Researcher: The target is the iron-sulfur cluster insertion protein ErpA, with this sequence: MSVLITEKAASEVKRIMEDQKLGEGAFLRVGVTGGGCSGFSYALGFDKGENYDAQADAKHEFHGVPVVVDKKSALYLDGTTVDFYEGIDKRGFTFENPNAVKSCGCGSSFQA

The starting minibinder is: DRERRRRLRFFRAARRFARRNPRYFSAQERRQIDYLAENFELFADDGGGATNMLMRHLRRALARMAQ

Modelled complex:
């Protein structure tokens, strides 16, 4: 099971980690929430090494960024690419997920 | 409970079907079907998302078999 993080997305993650002074042992956690009739939402956040659980989480590294995905989310995110969009209209992380049956217009949620 | 056991039997049956008919599933689909059966406890209370994904994979496989 694998999520992919682009170099552009990883660069933005590093910038945020430096700006917020998150320190050693911080990682990006990628996951999904929900799973009811309203579907799933992507979740990105920073977390500490002490919250990593080898039985419940999978650890990755992309472009020097430590990334953790819980094993349940790993299924729904399998083959997903996390990228970063910088346009005049918007700036933010984007998700390309082959498991999505429907996506909302903003791209922050999907049905599997 | 009965509903949980029924779902487990379904996940295991889907895995058996995919293993017997591998040419009608992508490698990713087979990997996901195996993952679901191996990790059933993680998906027991997921609002039906895992079951829906599995049903979609089976439906696609049946369509491929008909072509």
């Amino acid at each position: 099971m694998s999520v992919l993080i682009t170099e552009k997305a990883a660069s933005e993650v590093k910038r945020i980690m430096e700006d917020q002074k998150l320190g050693e042992g911080a990682f990006l956690r990628v996951g999904v929430t929900g799973g009811g009739c309203s579907g799933f939402s992507y979740a990105l956040g920073f977390d500490k090494g002490e919250n990593y659980d080898a039985q419940a989480d999978a650890k990755h590294e992309f472009h020097g960024v430590p990334v953790v995905v819980d094993k349940k989310s790993a299924l729904y995110l399998d083959g997903t690419t996390v990228d970063f969009y910088e346009g005049i209209d918007k700036r933010g992380f984007t998700f390309e997920n082959p498991n999505a049956v429907k996506s909302c217009g903003c791209g922050s949620s999907f049905q599997a | 409970d009965r509903e949980r056991r029924r779902r487990l039997r379904f996940f295991r049956a889907a895995r058996r079907f995919a293993r017997r008919n591998p040419r009608y599933f992508s490698a990713q689909e087979r990997r996901q079907i195996d993952y679901l059966a191996e990790n059933f406890e993680l998906f027991a209370d997921d609002g039906g998302g895992a079951t829906n994904m599995l049903m979609r994979h089976l439906r696609r496989a049946l369509a491929r078999m008909a072509q």

Modeller: All structures and binding outcomes here are computed predictions, not measurements.

Researcher: What does L to H at position 42 of the binder do?

Modeller: It is predicted to be harmful, so the starting sequence remains the working design. Binder L42, in the second helix, rests against target K71, and with histidine the model cannot place the binder reliably. Leucine may suit the hydrocarbon stem of that lysine better than a polar ring does.

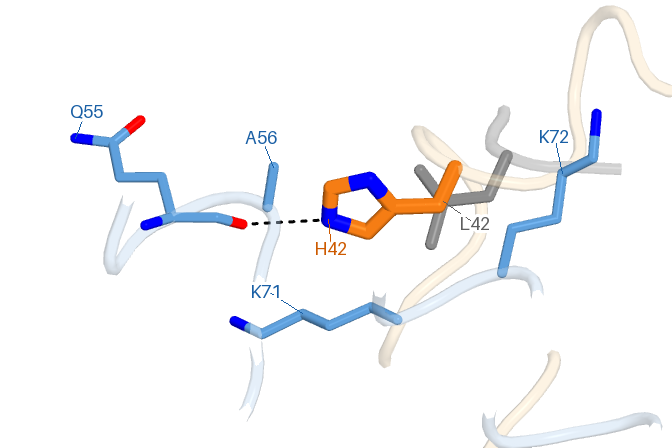
L to H at position 42 near target Q55, A56, K71 and K72, with the old side chain gray, the new one orange and target residues blue. Throughout, dashed lines are the polar contacts of just the one model drawn; some don't hold up in repeat predictions, and the text doesn't count them.

Researcher: And A to L at position 37?

Modeller: This mutant is more likely to bind, by the model, and becomes the working design. Neither residue at this second-helix position keeps a hold on the target, though binder Q32 gains contact with target M1. Any benefit is probably indirect, perhaps through a shift in how the helix sits.

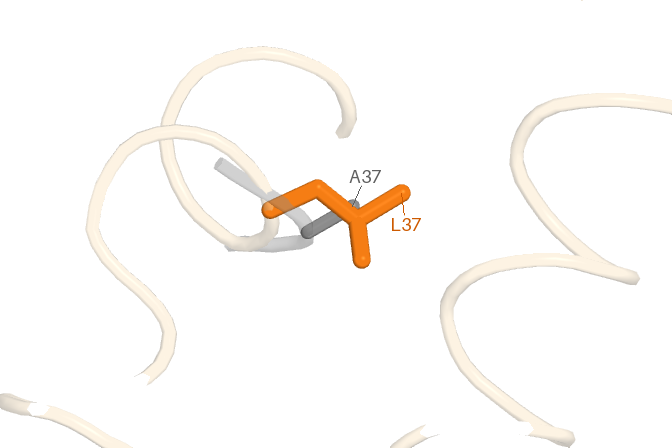
A to L at position 37, with no target residue close enough to draw.

Researcher: How about F to L at position 43 with D to N at position 46?

Modeller: The predicted effect is strongly negative, and both are dropped. Binder F43, in the second helix, lies against target K72, L75 and Y76, while binder D46, in the following loop, hydrogen-bonds to that tyrosine. The mutant has no dependable placement. A smaller hydrophobic surface or the loss of a charged acceptor could be responsible.

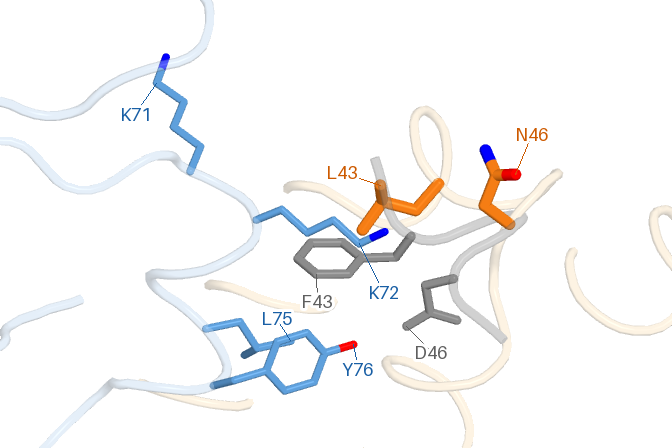
F to L at position 43 and D to N at position 46, overlaid on the earlier pose beside target K71, K72, L75 and Y76.

Researcher: What about Y to F at position 35 with L to D at position 42?

Modeller: That mutant is far less likely to bind, by the model, and is set aside. Binder Y35, in the second helix, touches target M1, K71 and L75 and hydrogen-bonds to the K71 backbone. Phenylalanine lacks the hydroxyl, and aspartate replaces leucine's nonpolar surface with a charge. No trustworthy complex emerges, even with an acid offered to the target's lysine, and either swap could be the cause.

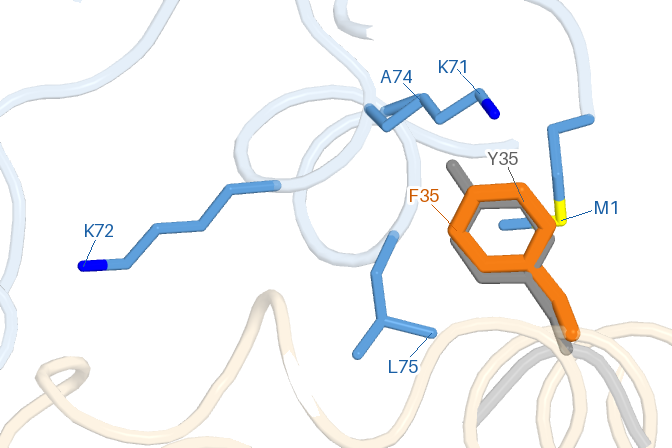
Y to F at position 35 among target M1, K71, K72, A74 and L75.

Researcher: What comes of D to E at position 46 with M to K at position 65?

Modeller: The pair is predicted to be helpful, and both join the working design. Binder E46 keeps the hydrogen bond to target Y76 and now also leans on that residue and target K72. Its extra methylene plausibly gives more reach with the same charge. Position 65, in the binder's third helix, has no stable target contact before or after, but its contribution cannot be separated out.

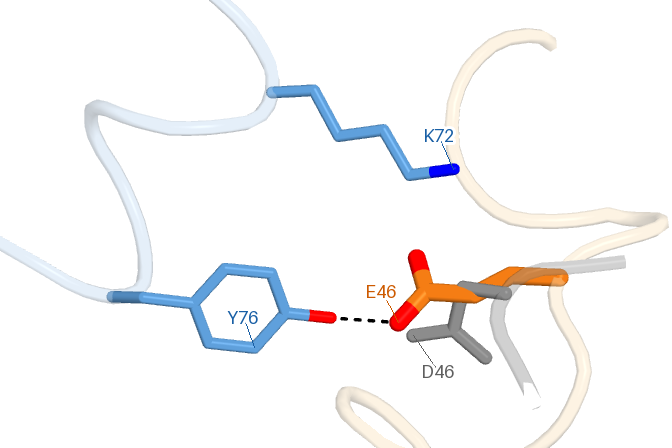
D to E at position 46 beside target K72 and Y76.

Researcher: And L to K at position 42?

Modeller: It is predicted to be very harmful, so leucine stays. Binder L42 sits against target K71, whereas the mutant finds no reliable position. Giving up a nonpolar side chain may be costly here, and a positive charge beside the target's lysines could add repulsion.

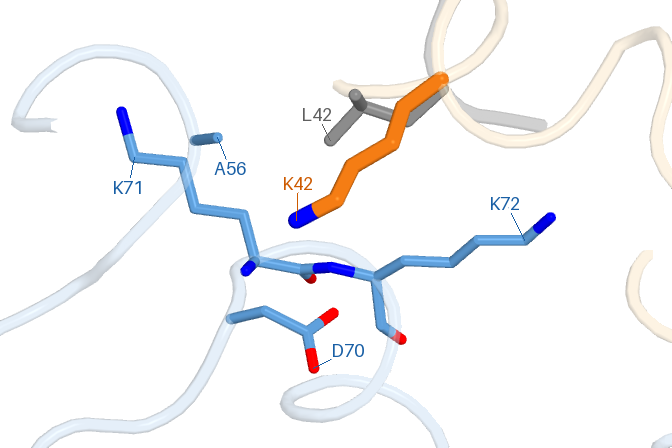
L to K at position 42, overlaid on the earlier pose near target A56, D70, K71 and K72.

Researcher: How does F to Y at position 43 fare with A to L at position 50?

Modeller: Binding is much less likely, by the model, and neither is kept. Binder F43 covers target K72, L75 and Y76, and the backbone of binder A50, in the third helix, hydrogen-bonds to Y76. The mutant's arrangement is uncertain. Both swaps add bulk around the same target tyrosine, so crowding is one possibility.

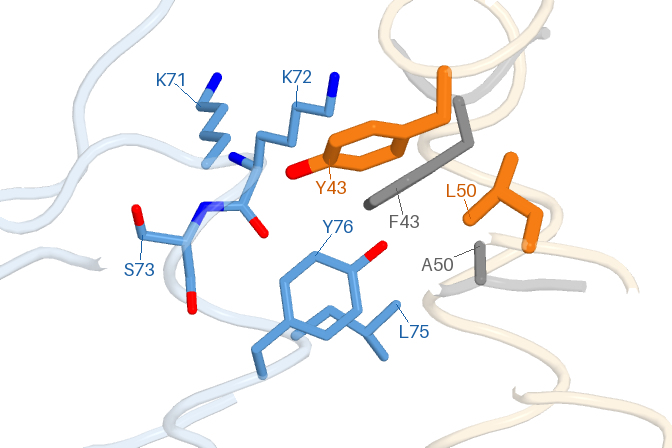
F to Y at position 43 and A to L at position 50, overlaid on the earlier pose near target K72, L75 and Y76.

Researcher: What about Q to W at position 28 with A to V at position 50?

Modeller: The predicted effect is sharply negative, leaving the working design unchanged. Binder Q28, in the second helix, hydrogen-bonds to both the backbone and side chain of target D78, and binder A50 bonds through its backbone to target Y76. The model gives no convincing complex afterward. Tryptophan may fail to reproduce the amide's bonding, or branched valine may fit poorly in the helix.

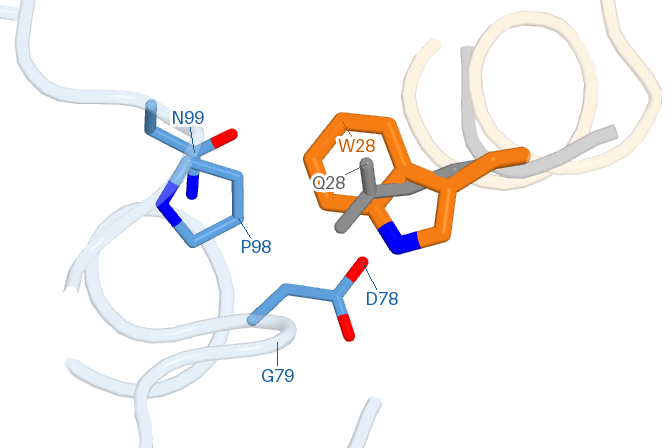
Q to W at position 28, overlaid on the earlier pose near target D78, G79, P98 and N99.

Researcher: And R to S at position 31 with R to V at position 56?

Modeller: Together they are predicted to be very harmful and are not adopted. Binder R31, in the second helix, only grazes target M1 and D78. Binder R56, in the third, meets target V101 and A112 and hydrogen-bonds to the latter's backbone. Without these long, positive side chains the binder has no assured placement, but this mutant cannot show which matters.

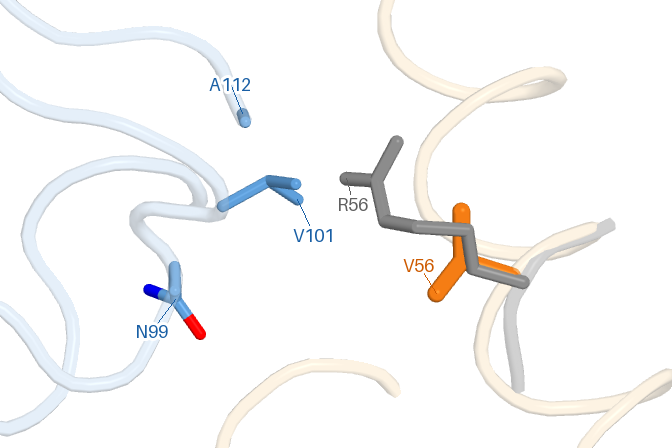
R to V at position 56, overlaid on the earlier pose near target N99, V101 and A112.

Researcher: What if it is R to F at position 31 with R to S at position 56?

Modeller: This mutant is also far less likely to bind, by the model, so both arginines stay. No credible complex shows what becomes of binder R31's glancing contacts or R56's bond to target A112. Both double mutants remove the same positive charges, which may matter given the acidic target D78 near position 31.

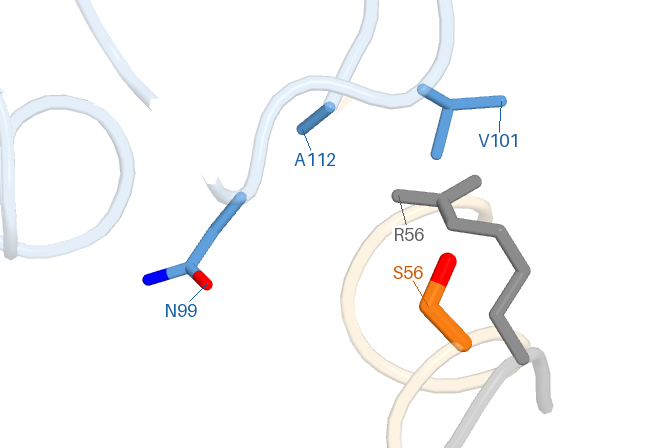
R to S at position 56 near target N99, V101 and A112.

Researcher: How about G to P at position 47 with L to K at position 62?

Modeller: The predicted effect is positive, and both are carried forward. Neither binder position engages the target steadily, before or after, so contacts do not explain it. Proline might stiffen the loop next to binder E46, and lysine might suit the third helix's surface, but both ideas are conjecture.

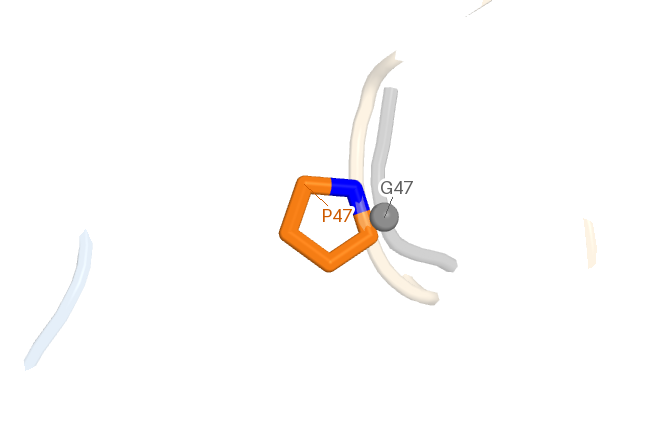
G to P at position 47, with no target residue near enough to show.

Researcher: What does L to A at position 36 do?

Modeller: It is predicted to be helpful and enters the working design. Binder L36, in the second helix, presses on target L75, which alanine only brushes. Elsewhere, binder Q28 gains a hydrogen bond to target N99, binder L42 reaches target K72, and binder A50 settles against target Y76. In exchange, binder R31 loses a salt bridge to target D78, and binder Q32 and M53 lose their contacts with target N99. The smaller side chain may let the helices seat differently.

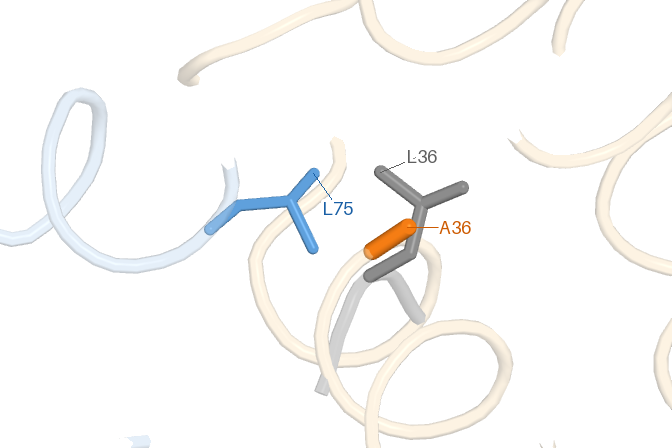
L to A at position 36 beside target L75.

Researcher: And Y to V at position 35 with L to Y at position 42?

Modeller: The predicted effect is strongly negative, and the pair is discarded. Binder Y35 contacts target M1, L75 and the K71 backbone, while binder L42 lies along target K71 and K72. The mutant cannot be positioned with confidence. Valine lacks tyrosine's reach and hydroxyl, and a ring at 42 may fit less well than leucine.

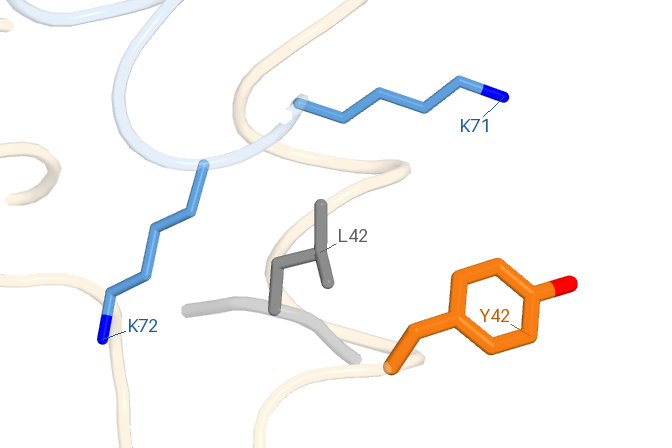
L to Y at position 42, overlaid on the earlier pose beside target K71 and K72.

Researcher: What about R to V at position 56 alone?

Modeller: It is predicted to be harmless, with no clear gain, so arginine stays. Valine gives up binder R56's contact with target V101 and its bond to the target A112 backbone, which therefore look dispensable. That suggests the earlier harm comes from serine at 31 or from the combination, although the working design differs between those mutants.

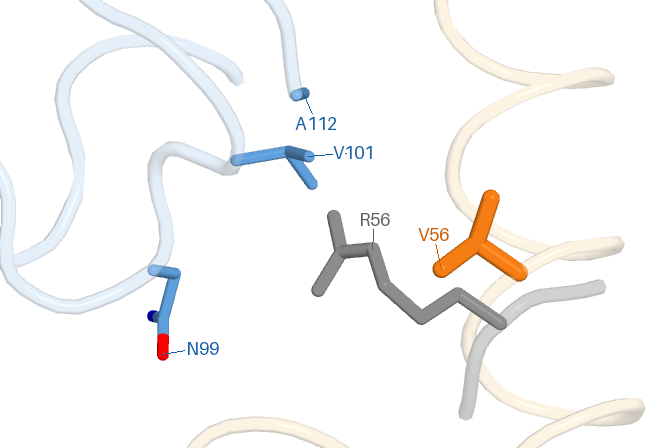
R to V at position 56 near target N99, V101 and A112.

Researcher: What happens with Q to W at position 32 and Y to E at position 35?

Modeller: The mutant is much less likely to bind, by the model, and is not kept. Binder Q32 and Y35, a turn apart on the second helix, both touch target M1 and L75, and they hydrogen-bond to target D78 and the K71 backbone respectively. No reliable arrangement replaces this. Tryptophan could be too bulky, and glutamate would bring charge to a nonpolar patch.

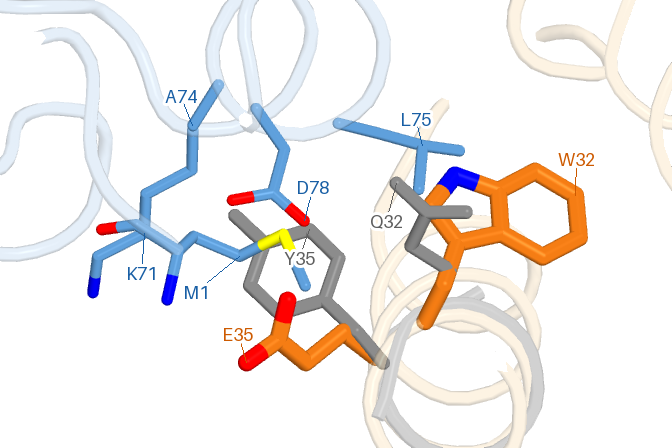
Q to W at position 32 and Y to E at position 35, overlaid on the earlier pose near target M1, K71, L75 and D78.

Researcher: And F to M at position 43?

Modeller: That swap is predicted to be very harmful, so phenylalanine remains. Methionine still meets target K72 and L75 but no longer Y76, and binder A50 also stops resting against that tyrosine. Hydrophobicity alone seems insufficient here. The flat phenyl ring probably supports the fit around target Y76 in a way a flexible chain cannot.

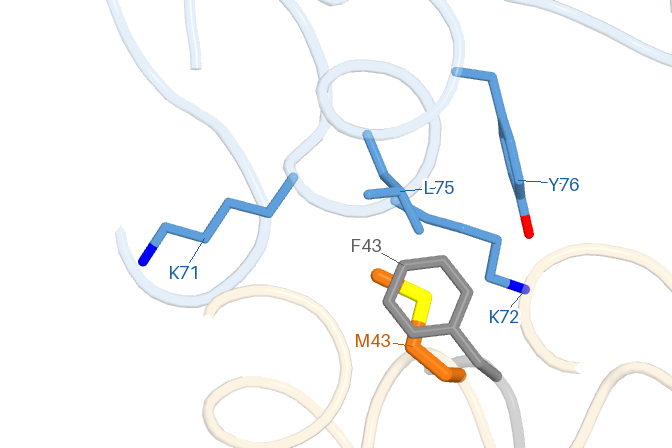
F to M at position 43 among target K71, K72, L75 and Y76.

Researcher: How does L to N at position 42 fare?

Modeller: The predicted effect is negative, and leucine is retained. Asparagine only skims target K71 and K72, where leucine fits closely. Binder R31 regains its salt bridge to target D78, apparently without making up the difference. As with the other swaps at 42, the likely cost is lost nonpolar contact with the lysine stems.

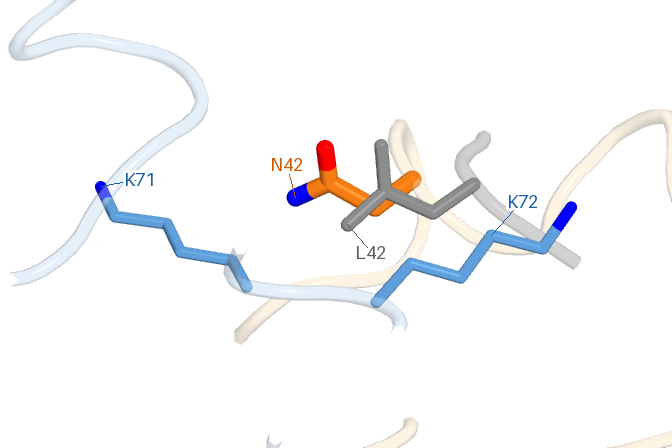
L to N at position 42 beside target K71 and K72.

Researcher: What about Q to D at position 28?

Modeller: Binding is far less likely, by the model, so glutamine stays. Binder Q28 hydrogen-bonds to target D78 and N99, and the mutant has no dependable placement. Aspartate is shorter, lacks a side-chain hydrogen-bond donor and would face another acid, any of which could explain the result.

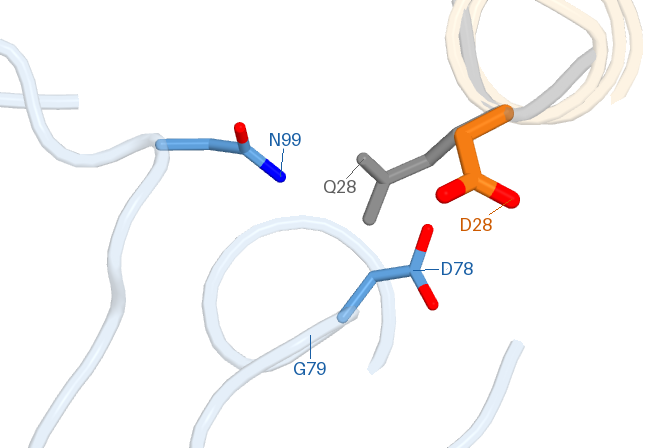
Q to D at position 28, overlaid on the earlier pose near target D78, G79 and N99.

Researcher: And E to D at position 46 with M to S at position 53?

Modeller: The pair is predicted to be very harmful, and neither is adopted. Binder E46 touches and hydrogen-bonds to target Y76, while binder M53, in the third helix, covers target L75 and Y76. With both shortened, the complex is uncertain. Aspartate at 46 makes that hydrogen bond in the starting design, so losing methionine may matter more, though no mutant isolates it.

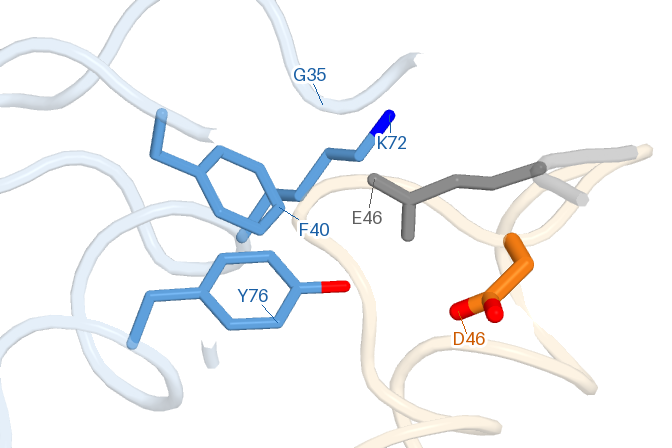
E to D at position 46, overlaid on the earlier pose near target G35, F40, K72 and Y76.

Researcher: Which design comes out best overall?

Modeller: The working design, which carries A to L at position 37, D to E at 46, M to K at 65, G to P at 47, L to K at 62 and L to A at 36. By the model, it is far more likely to bind than the start, and its interface is confidently predicted.

Its sequence is: DRERRRRLRFFRAARRFARRNPRYFSAQERRQIDYALENFELFADEPGGATNMLMRHLRRAKARKAQ

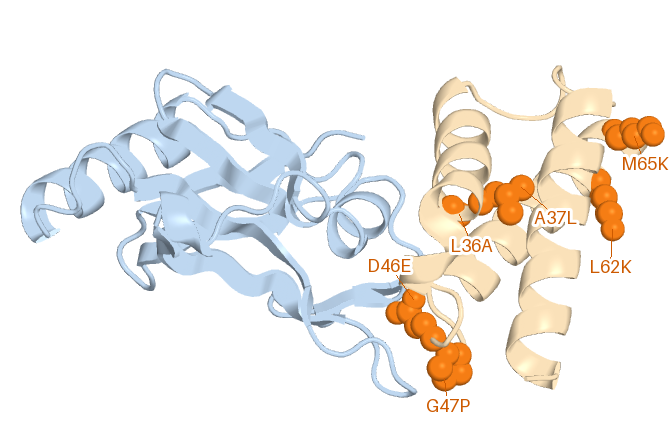
The whole final complex, with the target pale blue, the binder pale orange and side chains that differ from the start as orange spheres.

Researcher: What does this target want from a binder?

Modeller: The predictions favor close nonpolar cover over target L75 and Y76, with hydrogen bonds around it. Single swaps make the clearest case for three binder residues: phenylalanine at 43 on that patch, leucine at 42 along target K71 and K72, and glutamine at 28 reaching target D78 and N99.

Paired swaps give less certain support to binder Q32 and Y35, which combine packing with hydrogen bonds, and to a long acid at 46, a small residue at 50 and methionine at 53 around target Y76. Alanine is favored over leucine at 36. Binder R56 appears replaceable, but removing it together with R31 is disfavored.

The predictions argue against polar or charged residues at 42, an acid at 28 and replacing the phenyl ring at 43, and more tentatively against added bulk at 28, 32 or 50.